Designing a minibinder for a Gilliamella apicola protein

The target is an HTH crp-type domain-containing protein from Gilliamella apicola.

Target sequence: MNYVVWDLSAFPCCLKLNSILERKISYVKNEILAKSNTPFTKFYIIHSGALKTFVTTSDNHQRVNGFYLPGDIVGLDSIATQVYNNNIQALSNTLVCELYYDELMSLVDTQKNIRDLVFNLLSSDIYNYQKLVLCYSQKKADERVATFIYSLYQRYEKKGHSSLNIKLMMSRADIANYLGLTIETVSRNLSKLQEQNILLARGKYLFIKNLNGLIDLGN

Starting binder: SEIKELIVILKKILETGDINEKLVDKLLAIKAAIYKAAGGNLSPDQEEAISLIKKVFYAFVKSQ

Backbone model:
Amino acid sequence: MNYVVWDLSAFPCCLKLNSILERKISYVKNEILAKSNTPFTKFYIIHSGALKTFVTTSDNHQRVNGFYLPGDIVGLDSIATQVYNNNIQALSNTLVCELYYDELMSLVDTQKNIRDLVFNLLSSDIYNYQKLVLCYSQKKADERVATFIYSLYQRYEKKGHSSLNIKLMMSRADIANYLGLTIETVSRNLSKLQEQNILLARGKYLFIKNLNGLIDLGN
Amino acid sequence: SEIKELIVILKKILETGDINEKLVDKLLAIKAAIYKAAGGNLSPDQEEAISLIKKVFYAFVKSQ
């Protein structure tokens, strides 16, 4: 439902965290931030741009399993395994804050608000992947596409933004891979949503005209 | 002020209808920055700027 995001306003008194989050590192489109099965050292908090996570299957095909937008943190799944479980790749020119594992753990030990945030982020991730499992196992192609667009709306609304104005930070191919659909099927279903006056689309830019229609279709 | 100057520019953009992808991307980034700076309490000028950015975005997408 609602996404938990890394929000600096929740930590007004933590000068150490503020100093870390002001330190930003750039990656260019398609650059790999981390390769799967390498030692885990740091989280990535997205300031601008976007990341995807994926695994490479034995036949050398990508399996996209996550999209990360500004305010998101990547790497929480690696706490348990101590390796990067996924490849992490920039979808565009992307500015991140790199937060080392030991730095976050020290903050969790000393700052209740940061500890509560991390638990809420972990809990939100569990719930979101449970919803994705249901989506993949139970939903038809049109329902999957509608659900995906609604999830983007929810991610921006949580930050107090109006999110009817959506820029797709990922390609049609990545969306299709993530949803277990063909590119052609994703494109056809976006056209259907336009024909139903649920949204307007121009390339990677969407405007949601009928939010309740979008919600209803995704169920 | 910077917000009032932005409002003037946005009104001119809507009058001319000269809207491209680079402009839309800049305006979306500006919208996000306004929300972050306001901390949930938008001034009347900030609300007007946000409203105008949404109109520019809508005009861009609709003109397909």
């Amino acid at each position: 439902m609602n996404y938990v995001v890394w929000d600096l306003s929740a930590f007004p008194c933590c000068l150490k965290l503020n100093s870390i989050l002001e330190r930003k590192i750039s990656y260019v489109k398609n650059e790999i931030l981390a390769k799967s099965n390498t030692p885990f050292t740091k989280f990535y908090i997205i300031h601008s741009g976007a990341l995807k996570t994926f695994v490479t299957t034995s036949d050398n095909h990508q399996r996209v399993n996550g999209f990360y937008l500004p305010g998101d943190i990547v790497g929480l799944d690696s706490i348990a395994t101590q390796v990067y479980n996924n490849n992490i790749q920039a979808l565009s020119n992307t500015l991140v804050c790199e937060l080392y594992y030991d730095e976050l753990m020290s903050l969790v030990d000393t700052q209740k608000n940061i500890r509560d945030l991390v638990f809420n982020l972990l809990s939100s991730d569990i719930y979101n992947y449970q919803k994705l499992v249901l989506c993949y196992s139970q939903k038809k192609a049109d329902e999957r596409v509608a659900t995906f667009i609604y999830s983007l709306y929810q991610r921006y609304e949580k930050k107090g933004h109006s999110s009817l104005n959506i820029k797709l930070m990922m390609s049609r191919a990545d969306i299709a891979n993530y949803l277990g659909l063909t590119i052609e099927t994703v494109s056809r279903n976006l056209s259907k949503l336009q024909e139903q006056n649920i949204l307007l689309a121009r390339g990677k830019y969407l405007f949601i005209k009928n939010l309740n229609g979008l919600i209803d279709l995704g169920n | 002020s910077e917000i009032k100057e932005l409002i003037v520019i946005l009104k001119k953009i809507l009058e001319t209808g000269d809207i491209n992808e680079k402009l839309v991307d800049k305006l979306l980034a500006i919208k996000a920055a306004i929300y972050k700076a306001a901390g949930g309490n938008l001034s009347p000028d900030q609300e007007e700027a946000i409203s105008l950015i949404k109109k520019v975005f809508y005009a861009f997408v609709k003109s397909q």

All structures and binding outcomes here are computed predictions, and none has been measured.

The first mutant swaps Y to Q at position 58 and F to Q at position 60, in the binder's third helix. Y58 rests on target L200 and F207, and F60 on target R202 and Y205. Relative to the starting design, the mutant is predicted to bind far worse. The model finds no reliable placement for the binder. Losing two rings from a largely nonpolar contact is a plausible cause, though their effects cannot be separated.

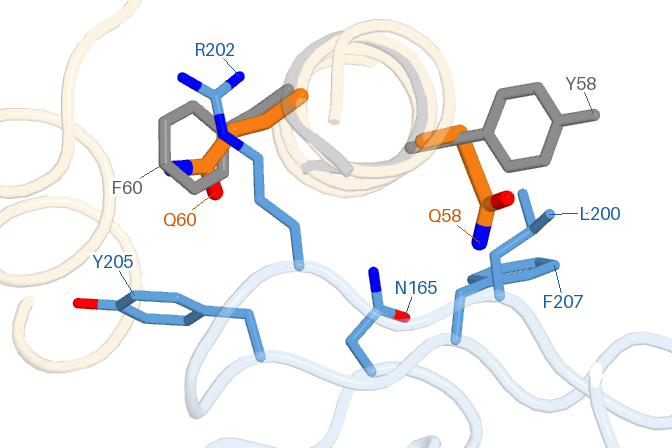
Y58Q and F60Q on the earlier pose near target L200, R202, Y205 and F207, with old side chains gray, new ones orange and target residues blue. These views use one predicted model apiece and draw its polar contacts as dashes; the text counts only contacts that most of the models share.

The next mutant swaps E to R at position 21 and L to M at position 28, in the second helix. E21 forms a salt bridge with target K204 and a hydrogen bond with Y205, while L28 grazes target N165, K167 and Y205. With these swaps, affinity is expected to fall sharply. The modelled binding arrangement becomes uncertain. Arginine may repel K204, but M28 could also contribute.

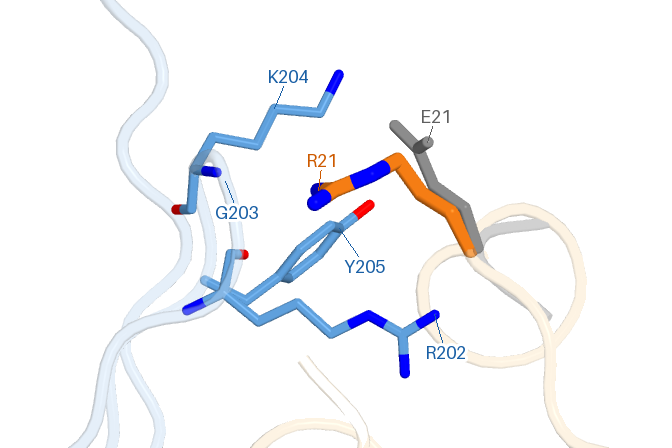
E21R on the earlier pose, near target R202, K204 and Y205.

Now take K to E at both positions 36 and 54. K36, in the second helix, brushes target H47, and K54, in the third, hydrogen-bonds to target S162. Introduced into the starting design, the pair produces a predicted gain in binding and gives the new working design. E36 stays marginal, while E54 lies against target N165. Added negative charge may suit this lysine- and arginine-bearing surface, but neither swap is isolated.

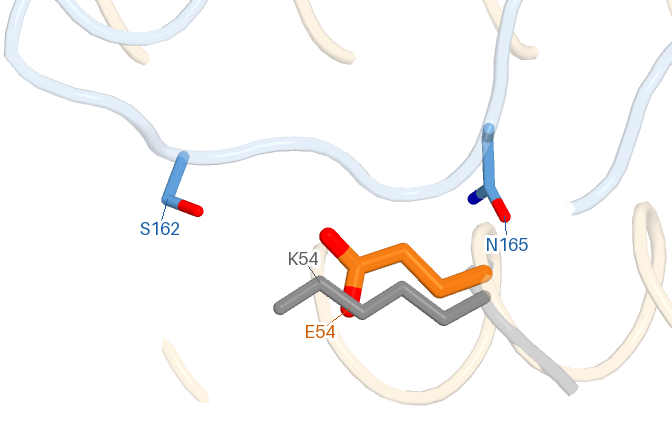
K54E beside target S162 and N165.

Next comes E to D at position 36, where the glutamate only skims target H47. Relative to the working design, this mutant is predicted to bind about the same, and E36 stays. The shorter acid skims target H161 instead, so length seems to matter little at this edge.

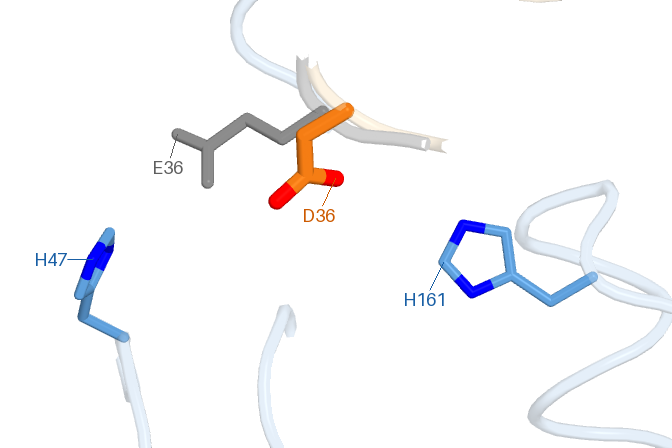
E36D with target H47 and H161.

Another mutant swaps K to T at position 31 and F to I at position 57. K31, in the second helix, now hydrogen-bonds to target S163, and F57, in the third, covers target N165, Y205 and L206. With both swaps, affinity is expected to drop steeply. No dependable pose emerges. Both new residues branch near the backbone and favor helices less than some alternatives, but either could be responsible.

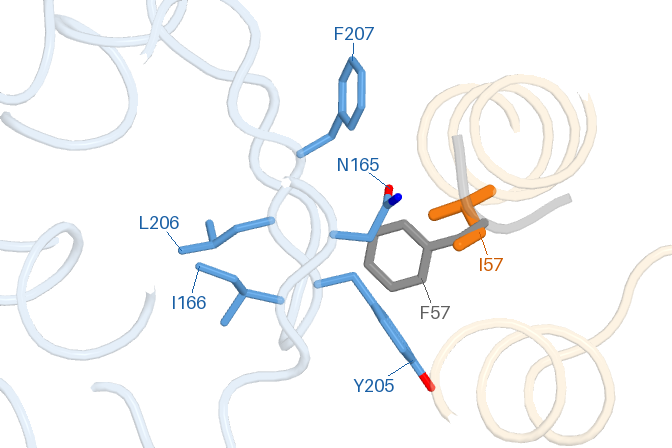
F57I near target N165, Y205, L206 and F207.

A single swap, K to L at position 31, replaces the same partner of target S163. Introduced into the working design, it produces a large predicted loss in binding. The model cannot settle on a complex. Leucine suits helices, so the missing polar, charged tip is a likelier cause.

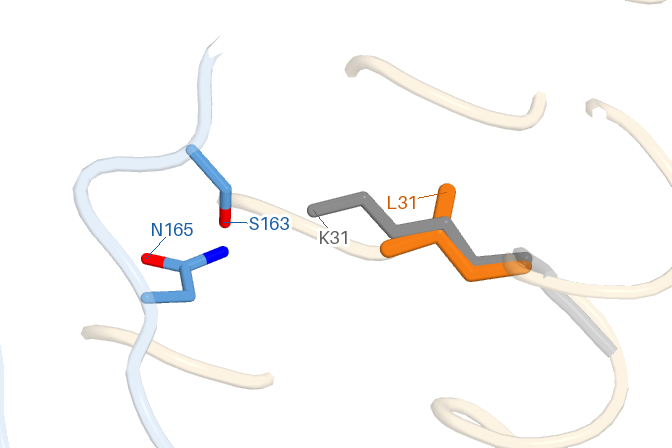
K31L on the earlier pose, near target S163 and N165.

Consider F to H at position 60 with K to R at position 62. F60 lies on target R202 and Y205, with a backbone hydrogen bond to R202, and K62 leans on target L200. Relative to the working design, this mutant is predicted to bind much worse. H60 keeps the same partners, but R62 eases away from L200, and binder E21 loses its hydrogen bond to target Y205. These modest shifts do not explain so large a loss.

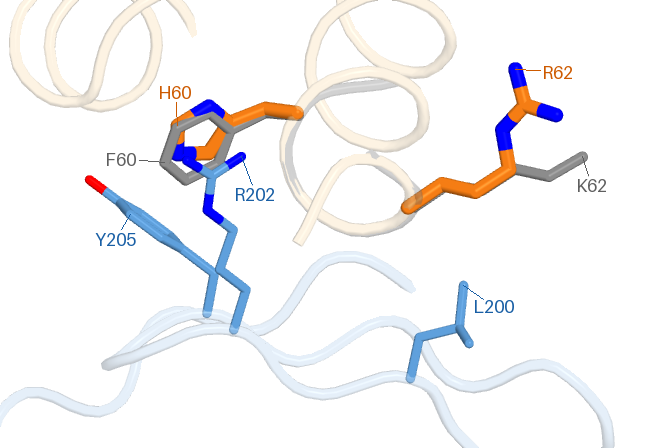
F60H and K62R with target L200, R202 and Y205.

The swap V to L at position 61 enlarges a third-helix residue nestled among target L200, A201 and Y205. With this change, affinity is expected to decrease. Leucine leaves A201 and adds target R202, L206 and F207. Binder K31 gains a hydrogen bond to target N165, while binder L28 loses its contact with target K167. The extra bulk may shift the binder, so a wider reach need not mean a better fit.

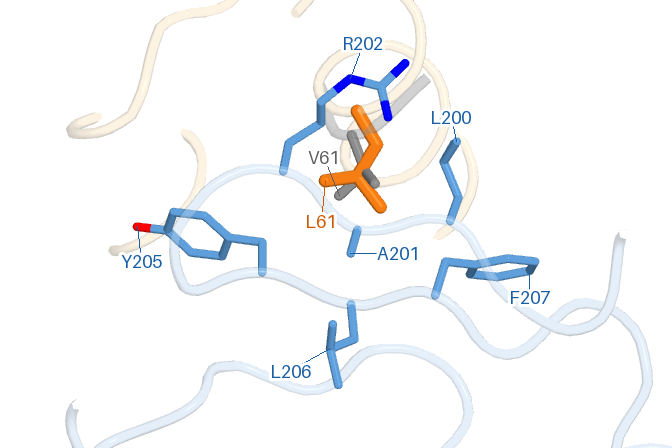
V61L among target L200, A201, R202, Y205, L206 and F207.

Next is L to F at position 28, where leucine rests against target K167. Introduced into the working design, it produces a predicted gain in binding and is carried forward. The ring reaches both K167 and target M169, plausibly burying more nonpolar surface. Binder E21 trades target Y205 for the backbone of K204, binder D25 gains a salt bridge to K204, and binder E54 gains a hydrogen bond to target S163.

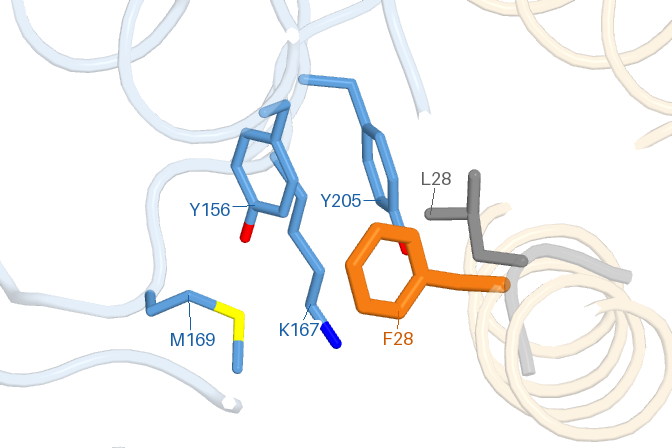
L28F with target Y156, K167, M169 and Y205.

The swap Q to G at position 64 removes the binder's last side chain, which lies along target R202. Relative to the working design, the mutant is predicted to bind about the same and is not kept. Glycine makes only a faint contact with R202, suggesting that this terminal side chain adds little.

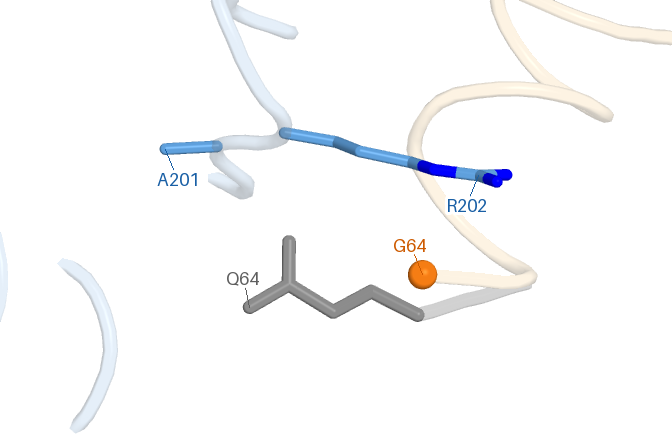
Q64G near target A201 and R202.

Now consider F to G at position 57, whose ring at this stage sits mainly on target N165. With this swap, affinity is expected to stay put, and the working design keeps F57. Glycine hardly reaches N165, but binder F28 moves from target K167 and M169 onto N165 and Y205, and binder E21 also meets Y205. These neighbors may compensate for the missing ring.

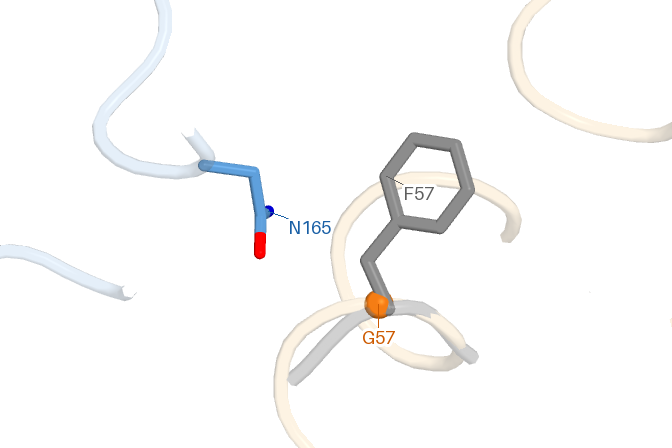
F57G beside target N165.

Another mutant swaps K to N at position 62 and Q to F at position 64, which touch target L200 and R202 respectively. Introduced into the working design, the pair produces no net change in predicted binding and is set aside. Each new residue keeps the old partner, so the binder's tail appears tolerant.

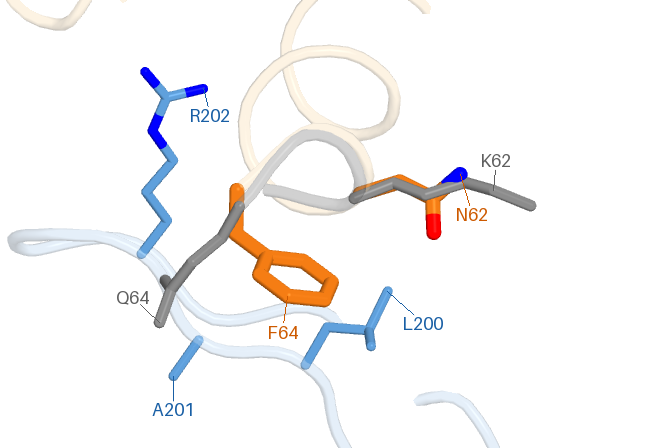
K62N and Q64F with target L200, A201 and R202.

The swap F to Q at position 28 replaces the ring lying across target K167 and M169. Relative to the working design, the mutant is predicted to bind far worse. Glutamine finds no lasting partner. Binder E54 loses hydrogen bonds to target S163 and N165, and binder E21 loses one to K204, although E21 and binder F57 gain contact with target Y205. Position 28 seems to need nonpolar bulk, which may also hold the polar contacts in place.

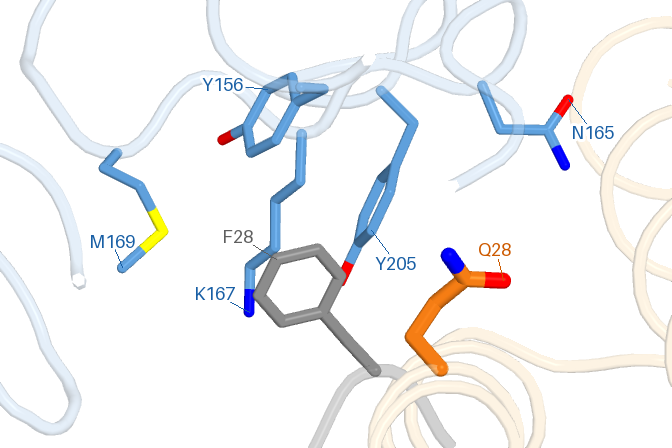
F28Q near target Y156, N165, K167, M169 and Y205.

K to T at position 31 now appears alone, with the lysine only grazing target S163. With this swap, affinity is expected to fall steeply. The binder has no trustworthy pose. Since leucine also fares badly here, lysine appears to matter, though its slight contact does not explain why. This swap may have sufficed for the earlier loss alongside I57.

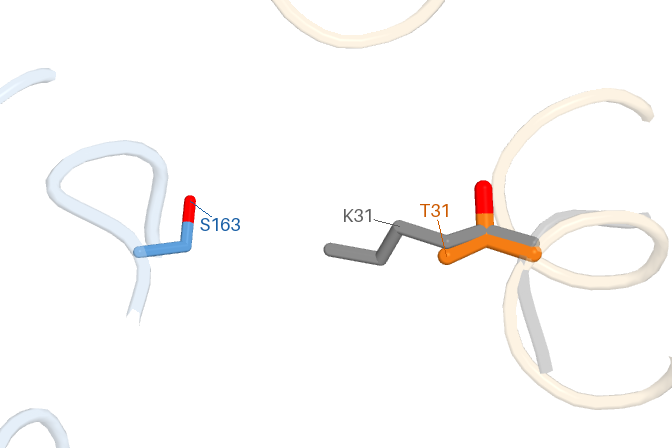
K31T on the earlier pose, near target S163.

Next is D to W at position 25, in the second helix. D25 forms a salt bridge with target K204 and a hydrogen bond with Y205. Introduced into the working design, the swap produces a large predicted loss in binding. The binder docks differently, with tryptophan against target L200, A201, R202 and Y205. The bulky ring cannot reproduce the acid's bonds and probably does not fit its site.

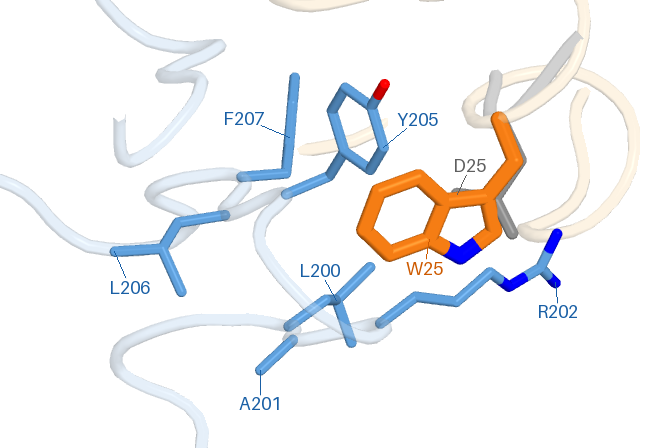
D25W, with the old binder laid onto the new pose, near target L200, A201, R202 and Y205.

Now combine F to M at position 57 with Q to G at position 64, replacing residues that rest on target N165 and R202 respectively. Relative to the working design, this mutant is predicted to bind better, and both swaps are kept. M57 touches N165 and target Y205, while G64 skims R202. Binder E21 gains contact with Y205 as binder F60 loses it. Because G64 alone makes little difference, methionine is the likelier source of the gain, perhaps because its flexible chain fits more closely.

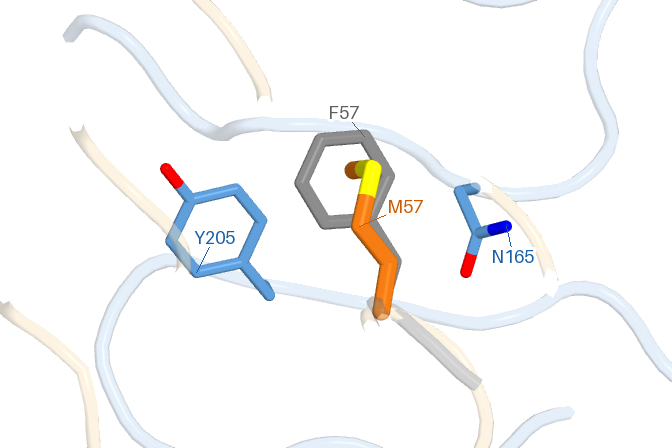
F57M with target N165 and Y205.

The swap E to R at position 54 replaces an acid that hydrogen-bonds to target S163 and N165. With this change, affinity is expected to decrease sharply, so E54 stays. Arginine instead bonds to the backbone of target S162, the residue that the original lysine also reached. Glutamate's hydrogen-bond acceptors seem to suit this site better than a long, positive side chain.

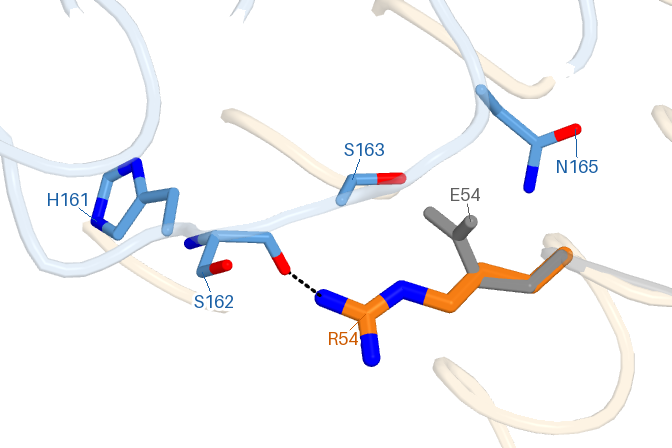
E54R near target H161, S162, S163 and N165.

The best design overall carries F28, E36, E54, M57 and G64. It has a confidently modelled interface and is predicted to bind far better than the start.

Final binder: SEIKELIVILKKILETGDINEKLVDKLFAIKAAIYEAAGGNLSPDQEEAISLIEKVMYAFVKSG

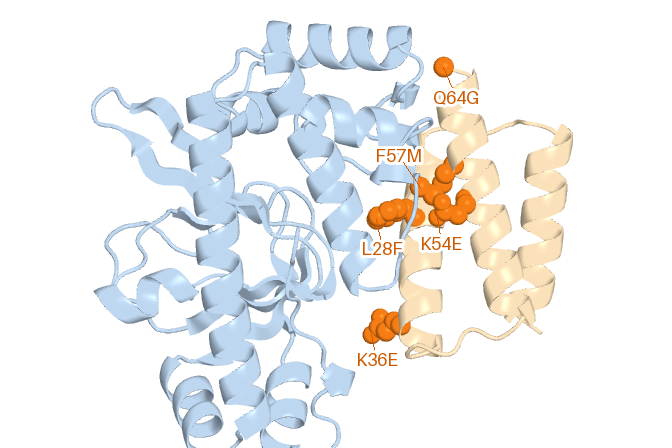
The final complex, with the target pale blue, the binder pale orange and side chains that differ from the start as orange spheres.

The predictions favor a binder that surrounds target Y205 and covers the nearby strand residues. On the nonpolar side, they favor phenylalanine at binder position 28 against target K167, methionine at 57 against N165 and Y205, and compact valine at 61 beside L200. Binder V24 adds contact with Y205. Binder Y58 and F60, on target F207 and R202, look worth keeping, although they are changed only in pairs.

On the polar side, the predictions favor aspartate at binder position 25 for target K204 and Y205, glutamate at 54 for S163 and N165, lysine at 31, and, less certainly, glutamate at 21. Position 64 is permissive, and either acid serves at 36. They disfavor arginine at 54, glutamine at 28, leucine or threonine at 31, and extra bulk at 25 or 61.